# Editing a minibinder against PhnB

The target is the putative glyoxalase superfamily protein PhnB from Pseudonocardiaceae.

Target sequence: MIWPCLMYRDAEAARVFLTEVFGFTEKVTVRDGDRIAHAEVAWPEGGGIMYGTVGNHPDYPQQVPGTQWVCVYTKDPDAVHERAVAAKATVMTEPYDAEYGARNVAIADSEGNVWTFGTYQGA

Starting binder: GRPRRVVRFYDLADSSLLAELDPDGDSVTELDEDGNTFTFTVTDDDDDTVTITATVTDADGNTHTLTIDHTDPGLWHSVFYWNGIVIEFVN

A model of the two together, with the target as the first chain:
Amino acid sequence: MIWPCLMYRDAEAARVFLTEVFGFTEKVTVRDGDRIAHAEVAWPEGGGIMYGTVGNHPDYPQQVPGTQWVCVYTKDPDAVHERAVAAKATVMTEPYDAEYGARNVAIADSEGNVWTFGTYQGA
Amino acid sequence: GRPRRVVRFYDLADSSLLAELDPDGDSVTELDEDGNTFTFTVTDDDDDTVTITATVTDADGNTHTLTIDHTDPGLWHSVFYWNGIVIEFVN
Repeated sequence: MIWPCLMYRDAEAARVFLTEVFGFTEKVTVRDGDRIAHAEVAWPEGGGIMYGTVGNHPDYPQQVPGTQWVCVYTKDPDAVHERAVAAKATVMTEPYDAEYGARNVAIADSEGNVWTFGTYQGA
Repeated sequence: GRPRRVVRFYDLADSSLLAELDPDGDSVTELDEDGNTFTFTVTDDDDDTVTITATVTDADGNTHTLTIDHTDPGLWHSVFYWNGIVIEFVN
């Protein structure tokens, strides 16, 4: 199992977006004072990510926020799209059927990371 | 059978155990010889969520607080490092 680690400038806003718009389930939230130092969210259909606030690991190579592209398996990308539209999120790619038999949608999160939600589970 | 889950707090420098708390709710406060106050609190809001609060107040009165909300203790094998403290969720 692989857990991507994403860094946000405003991780509280990201937490709300990931859970309320995309539909991730919260598993762990670690706050150092008011800052989210580390958090974990799970995807209901398997997998998840870790995320936190930029600068939490000053001795690591620094991730530039908003530059990531994440692919998520779902049997219902249209449901994610509907929530994204209702939340006025940026839809990068409207739902479409790919020639490989997959249905996809791409949505930007609160900081511009691109999330592809699709029915393709990988080779 | 293993013991029920606990949260352990260690001194990072020497690995000494500072506290071991039951996730069903408890609190302990430790005061070192330098006047620093360490407060560890574990709160179990229900079977699926445990909240940890670790507070360090130095001799000058400056306070640093870490809060951990863990919603699925059944998948617990987590270690966190903070202000010279190691926090271990043990299953």

All structures and binding outcomes here are in silico predictions from a model, not measurements.

## Round 1: D45M

Each round edits the reference, the best binder so far, which for now is the starting design. Binder Asp45 lies in strand 4 and has no lasting contact with the target. What does D45M do?

Prediction: The variant underperforms the reference in silico by a wide margin, and the model cannot place it reliably on the target. Contacts do not explain this. Trading a charge for a hydrophobic side chain may disturb the binder itself.

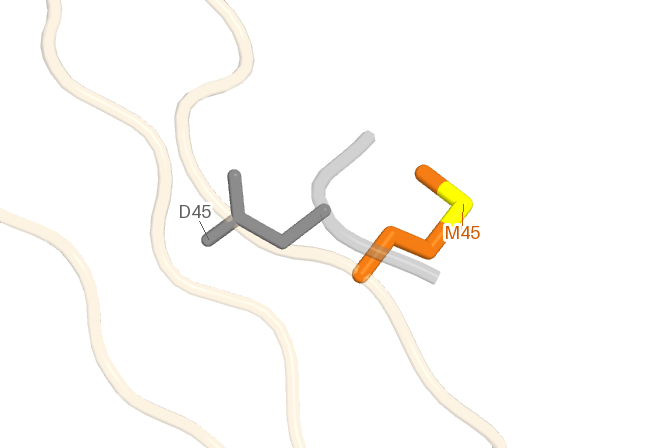
D45M, with the variant laid onto the earlier design's pose and no target residue near enough to draw; close-ups show old side chains in gray, new ones in orange and target residues in blue. In every panel, a dashed line is a polar contact in that particular model; the description keeps to bonds found in a majority of the models.

## Round 2: T67F, D69Q, H70D, D72Q

In binder strand 6, Thr67 and Asp69 form backbone hydrogen bonds with target Arg31 and Thr29, and His70 rests against target Val28. Asp69 and the loop residue Asp72 make salt bridges to target Arg31 and Lys27, respectively. How do T67F, D69Q, H70D and D72Q fare together?

Prediction: They underperform in silico, leaving the binding geometry uncertain. Neutral glutamines cannot maintain either salt bridge, which is a plausible cause, though the four edits cannot be separated.

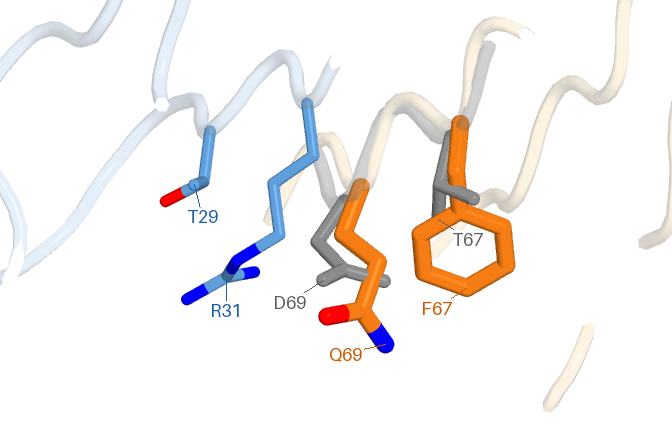
D69Q and T67F beside target Thr29 and Arg31.

## Round 3: T71L, N91D

Binder Thr71, in the loop after strand 6, lies against target Lys27 and shares a backbone hydrogen bond with it. Asn91, the binder's last residue, makes no regular target contact. What follows from T71L and N91D?

Prediction: This pair strongly outperforms the reference in silico, and both edits are carried forward. Leu71 settles against target Val28, binder His70 loses its packing there, and the backbone bond to Lys27 now comes from binder Asp72. Asp91 stays clear of the target. The longer leucine may seat the loop better, but neither edit is tested alone.

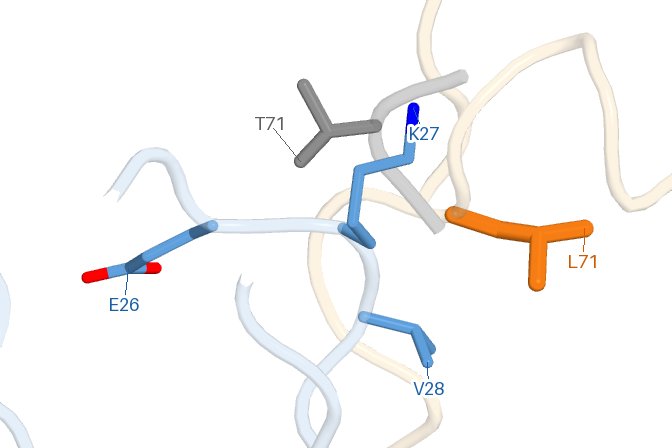
T71L with target Glu26, Lys27 and Val28.

## Round 4: F38I, D69E

Binder Phe38, in strand 4, has no consistent target contact. Binder Asp69 touches target Thr29, bonds to its backbone and pairs with the charge of target Arg31. What is expected of F38I with D69E?

Prediction: The design underperforms badly in silico, and no dependable pose emerges. Glutamate keeps the charge but adds a carbon, while isoleucine replaces an aromatic ring with a smaller, branched group. Either edit, or their combination, could be responsible.

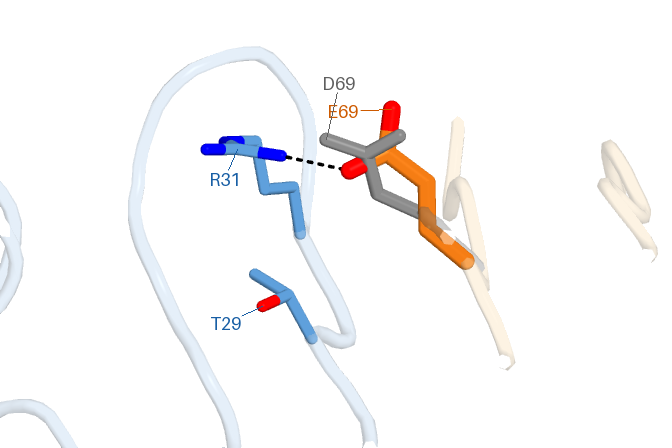
D69E near target Thr29 and Arg31.

## Round 5: D46T, D69E

Binder Asp46 is a loop residue outside the interface, whereas Asp69 engages target Thr29 and Arg31. How does D46T combined with D69E compare with the reference?

Prediction: Again the variant underperforms heavily in silico, with its placement unresolved. D69E is common to this round and the previous one, but its partner edits prevent a verdict on it.

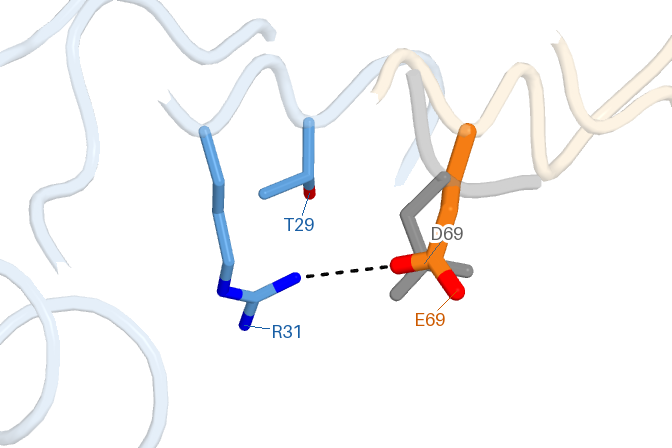
D69E shown with target Thr29 and Arg31.

## Round 6: D69G, L71A, D72E, L75I

Binder Asp69 holds target Thr29 and Arg31. In the following binder loop, Leu71 and Leu75 lean on target Val28, and Asp72 meets target Lys27 through packing, a backbone bond and a salt bridge. What happens with D69G, L71A, D72E and L75I?

Prediction: The set greatly underperforms in silico, and the model finds no trustworthy arrangement. Glycine removes the charge facing Arg31 and is poorly suited to strands, while alanine offers little surface to Val28. These losses may add up, though no edit is isolated.

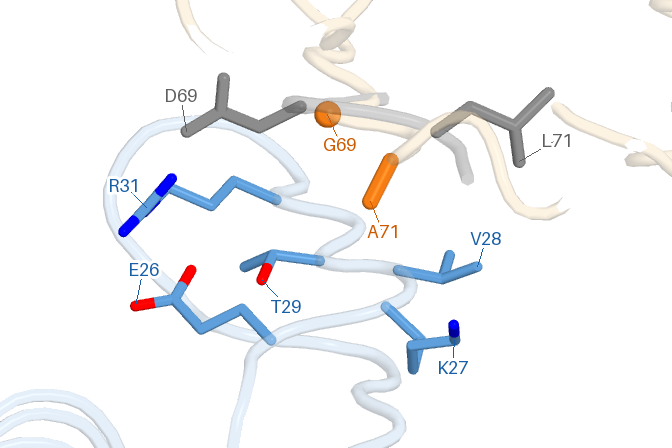
D69G and L71A alongside target Glu26, Lys27, Val28, Thr29 and Arg31.

## Round 7: S16T, T39D, A59P, D69E

The binder's loop residues Ser16 and Ala59, and Thr39 in strand 4, lack stable target contacts. Asp69 still meets target Thr29 and Arg31. Where do S16T, T39D, A59P and D69E leave the design?

Prediction: It underperforms the reference in silico. Glu69 keeps the backbone bond to Thr29 and the salt bridge to Arg31, but no longer packs against Thr29. The other three positions remain out of contact. Glutamate can evidently make the main interactions, and the source of the decline is unclear.

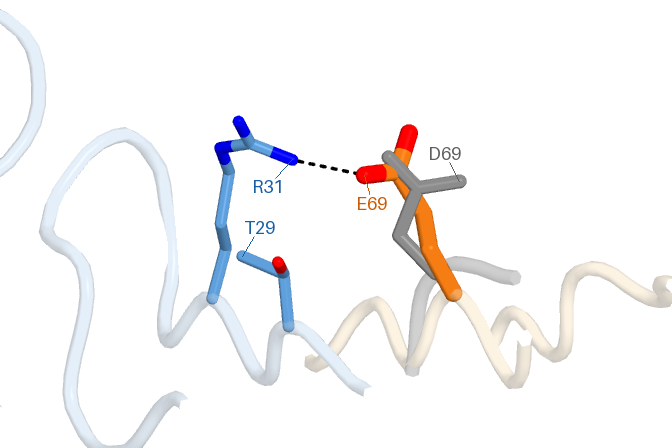
D69E facing target Thr29 and Arg31.

## Round 8: T65M, L66F, L71I, W82F

Binder Thr65 forms a backbone bond with target Gly33, and its strand neighbor Leu66 covers target Val30 and Asp32. Binder Leu71 touches target Val28, and Trp82, in binder strand 7, hydrogen-bonds to Asp32. What comes of T65M, L66F, L71I and W82F?

Prediction: The result underperforms by a large margin in silico and has no well-defined pose. Phenylalanine lacks tryptophan's hydrogen-bond donor at 82 and may be too bulky at 66, but any of the four edits could contribute.

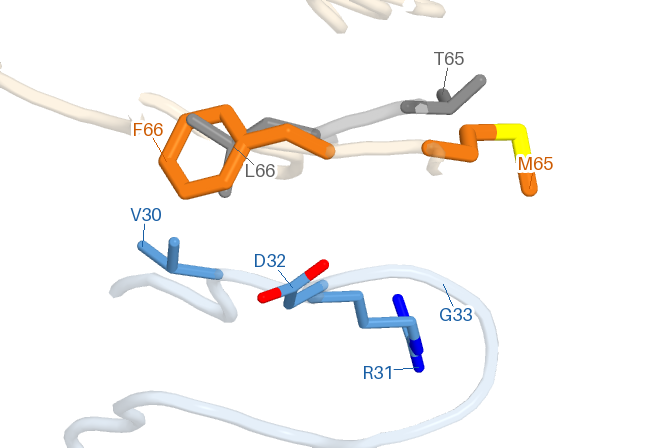
L66F and T65M with target Val30, Arg31, Asp32 and Gly33.

## Round 9: N83K, V90E

Neither binder Asn83, in a loop, nor Val90, in strand 8, regularly touches the target. What is the effect of adding charges through N83K and V90E?

Prediction: In silico, the variant underperforms severely. Neither new side chain engages the target, so the contacts offer no explanation. Replacing a strand-favoring valine with glutamate might weaken the binder's own sheet.

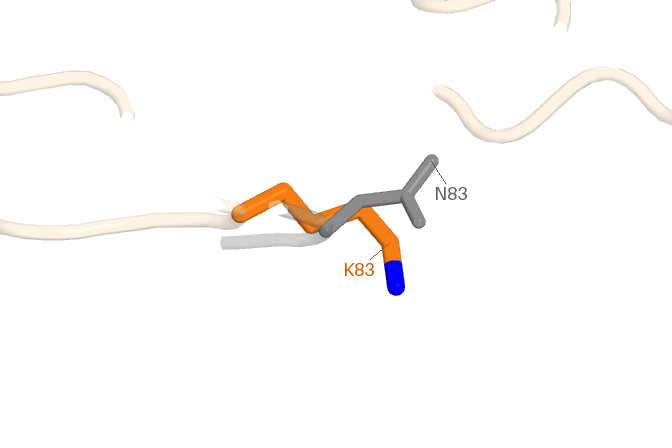
N83K, with no target residue close enough to draw.

## Round 10: L66F, D69F, D72E, L75D

Binder Leu66 rests on target Val30 and Asp32, and binder Leu75 on target Val28. The binder's Asp69 and Asp72 pair with target Arg31 and Lys27 and bond to the target backbone. How do L66F, D69F, D72E and L75D perform?

Prediction: They underperform sharply in silico, and the complex cannot be modelled with confidence. Phe69 cannot form a salt bridge, and Asp75 puts a charge where leucine met a nonpolar valine. Both are plausible liabilities within the combined change.

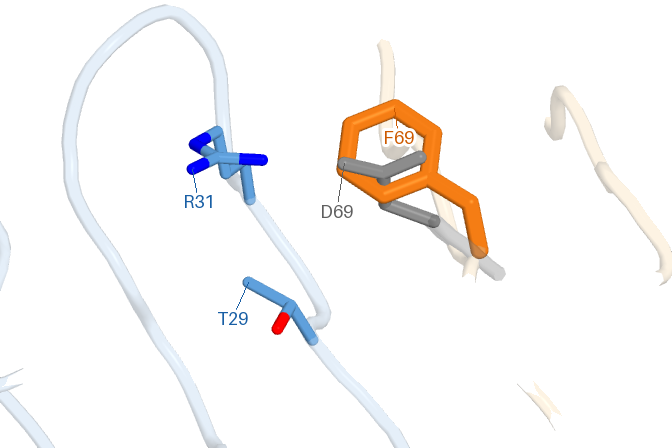
D69F next to target Thr29 and Arg31.

## Round 11: H64D, D69E

Binder His64 lies in strand 6 without a persistent target contact, and Asp69 engages target Thr29 and Arg31 farther along. What do H64D and D69E bring?

Prediction: This design underperforms the reference substantially in silico. Glu69 retains the backbone bond and salt bridge, but the new Asp64 sits close to target Asp32, and binder Trp82 loses its hydrogen bond to that residue. Repulsion between the two aspartates is a likely contributor.

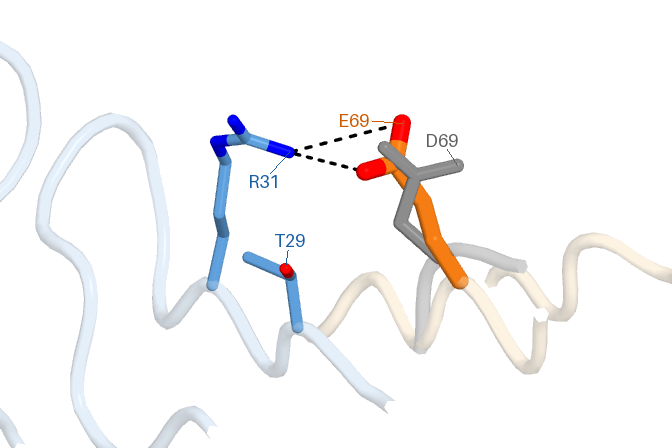
D69E in relation to target Thr29 and Arg31.

## Round 12: D11A, I85L

Binder Asp11, in strand 1, and Ile85, in strand 8, both lack sustained contact with the target. How does the design respond to D11A and I85L?

Prediction: It underperforms by a wide margin in silico. Both replacements also stay off the target, so the contacts leave the loss unexplained. An effect on the binder's fold is possible.

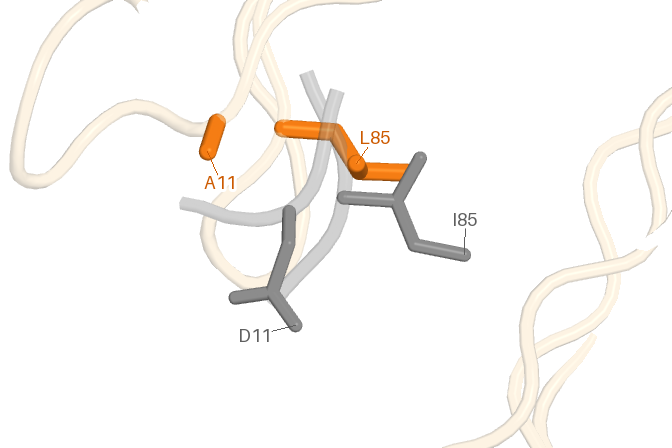
D11A and I85L, with no target residue within drawing range.

## Round 13: Y10R, D69E, H70V, F89L

Binder Tyr10, in strand 1, and Phe89, in strand 8, are outside the interface. Asp69 meets target Thr29 and Arg31, while His70 only grazes target Lys27 and Val28. What is the outcome of Y10R, D69E, H70V and F89L?

Prediction: The combination outperforms the reference in silico, and all four edits are kept. Glu69 preserves the backbone bond and salt bridge, Val70 remains at the margin of contact, and Arg10 and Leu89 do not engage the target. Binder Leu71 gains packing against Lys27.

Valine's preference for strands may help, but no edit can be credited alone. D69E, present in four losing variants, is at least tolerated in this setting.

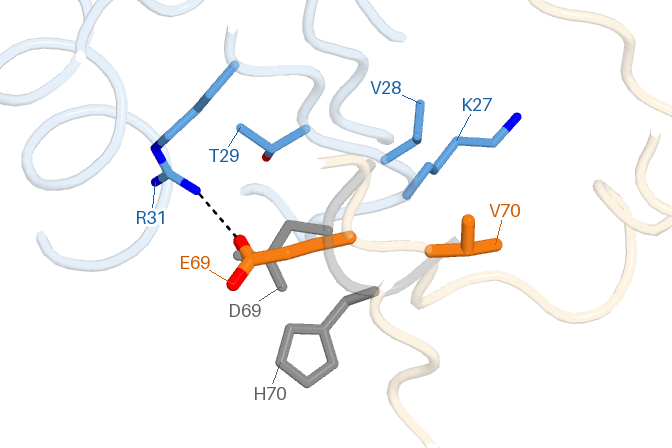
D69E and H70V with target Lys27, Val28, Thr29 and Arg31.

## Round 14: D45M

In the updated reference, binder Asp45 still has no lasting target contact. How does D45M behave against this background?

Prediction: Once more it underperforms greatly in silico. Met45 stays off the target, yet binder Asp72 loses its backbone bond to target Lys27. Two losses from this single edit suggest that position 45 affects the interface indirectly, perhaps through the binder's shape.

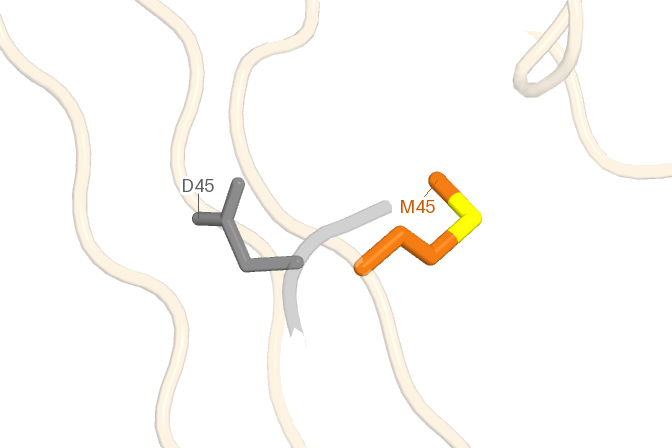
D45M, with the old binder laid onto the new pose and no target residue near enough to draw.

## Round 15: P3S, F38I

Binder Pro3, in the opening loop, and Phe38, in strand 4, make no regular contact with the target. What changes with P3S and F38I?

Prediction: The variant roughly matches the reference in silico, and the edits are not adopted. Neither new residue reaches the target. Binder His64 now touches and hydrogen-bonds to target Asp32, without a clear predicted benefit. F38I appears tolerable in this combination.

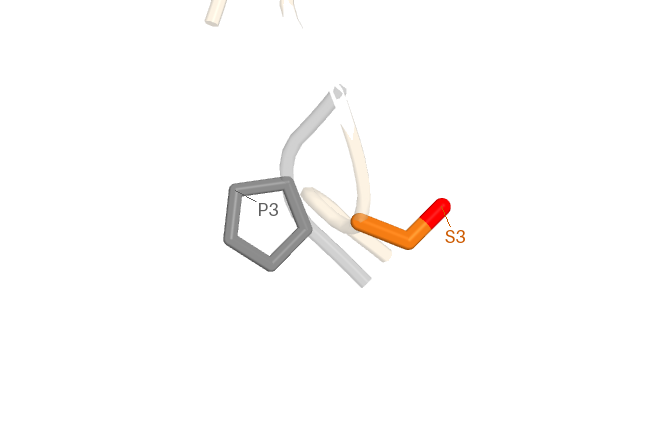
P3S, with no target residue close enough to show.

## Round 16: L71Q

Binder Leu71 now lies against target Glu26 and Lys27 and has a backbone bond with Lys27. What does L71Q do on its own?

Prediction: Glutamine outperforms leucine in silico and enters the reference. Gln71 keeps those contacts and adds a hydrogen bond to the backbone of target Val28. Binder Glu69 also gains a salt bridge to Arg15, in a target helix. Glutamine probably suits this spot because its methylene groups can still pack while its amide satisfies a backbone group that leucine's side chain cannot.

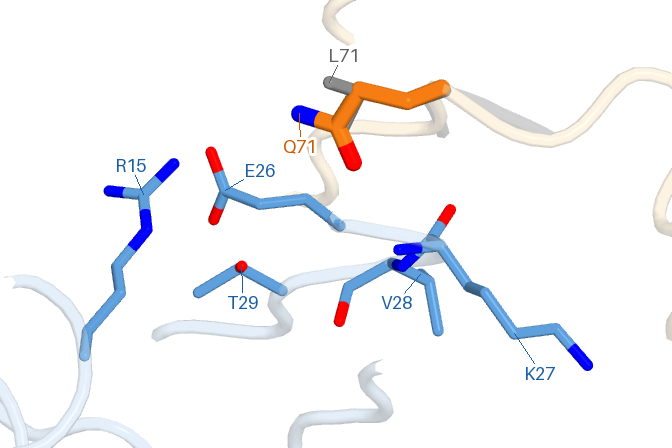
L71Q among target Arg15, Glu26, Lys27, Val28 and Thr29.

## Round 17: T65K, I68V, L75G, F80S

Binder Thr65 bonds to the backbone of target Gly33. Binder Ile68 and Phe80, from strands 6 and 7, press against target Val30, and binder Leu75 covers target Lys27 and Val28. How do T65K, I68V, L75G and F80S turn out?

Prediction: They underperform dramatically in silico, and the binder shifts position. Lys65 and Val68 keep their predecessors' contacts, but Gly75 and Ser80 no longer engage the target. Binder Leu66 leaves Val30, Gln71 loses its bond to Val28, and Asp72 loses its backbone bond to Lys27. Removing two large hydrophobic side chains probably takes away support for the paired strands.

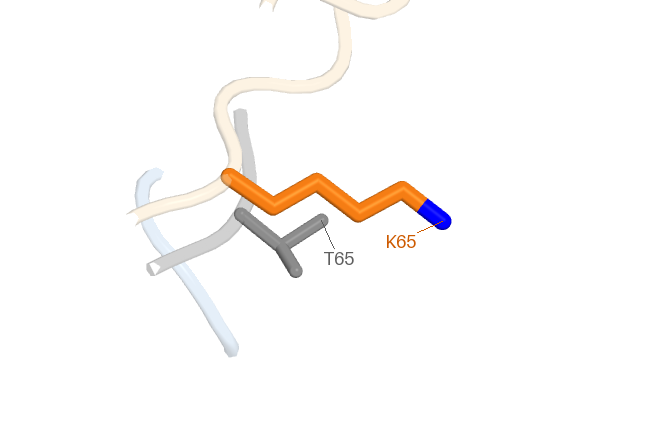
T65K, with no target residue near enough to be drawn.

## Round 18: F38I, Q71L

Binder Phe38 remains outside the interface. Binder Gln71 touches target Glu26 and Lys27 and hydrogen-bonds to the backbones of Lys27 and Val28. What results from F38I with Q71L?

Prediction: The pair underperforms in silico, so the reference stands. Leu71 keeps the packing and the Lys27 bond, but the Val28 bond disappears, as does the salt bridge from binder Glu69 to target Arg15. Ile38 makes no contact. Because this reverses the changes of round 16, Q71L is the likelier cause.

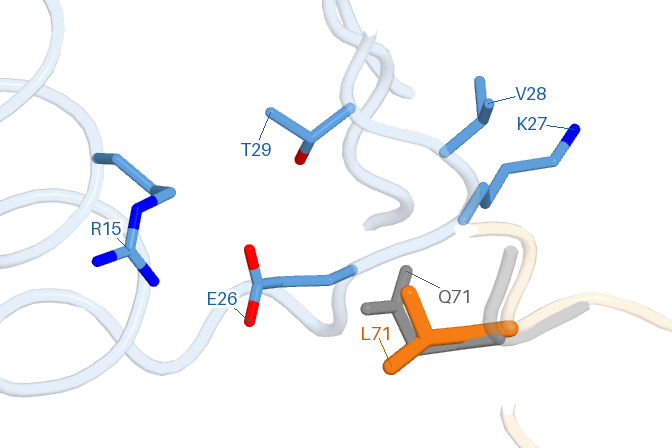
Q71L with target Arg15, Glu26, Lys27, Val28 and Thr29.

## The resulting design

The best design comes from round 16. It differs from the start by Y10R, D69E, H70V, T71Q, F89L and N91D, far outperforms it in silico, and has a confidently modelled interface.

Final binder: GRPRRVVRFRDLADSSLLAELDPDGDSVTELDEDGNTFTFTVTDDDDDTVTITATVTDADGNTHTLTIEVQDPGLWHSVFYWNGIVIELVD

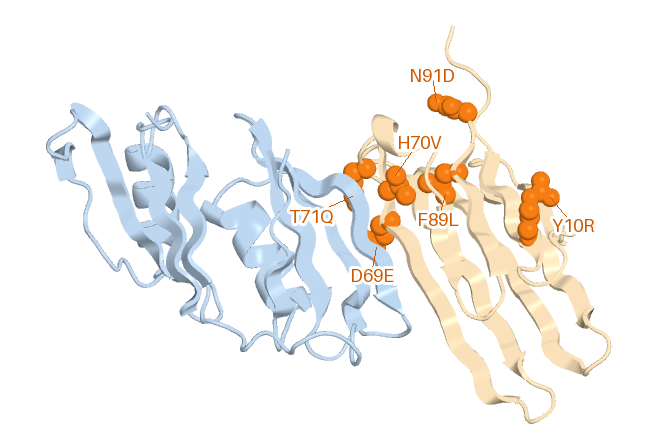
The whole final complex, with the target in pale blue, the binder in pale orange and side chains that differ from the start as orange spheres.

## What this target wants from a binder

The predictions favor a binder strand running along the target's Lys27 to Gly33 segment. Binder positions 65, 67 and 69 bond to the backbones of target Gly33, Arg31 and Thr29, and loop positions 71 and 72 continue the pairing at Lys27.

Around these bonds, the predictions favor sizeable hydrophobic side chains: binder Leu66, Ile68 and Phe80 over target Val30, and Leu75 against target Lys27 and Val28. They also favor an acid at binder position 69, where glutamate reaches target Arg31 and Arg15, and aspartate at 72 for target Lys27. The best-isolated gain is glutamine at 71, which combines packing with a hydrogen bond to the Val28 backbone.

Combinations that remove these acids, strip the hydrophobic cover or put a negative charge beside target Asp32 are predicted to bind less well. Positions away from the interface also call for care: the predictions disfavor D45M, N83K with V90E, and D11A with I85L, although none of these residues has a lasting contact with the target.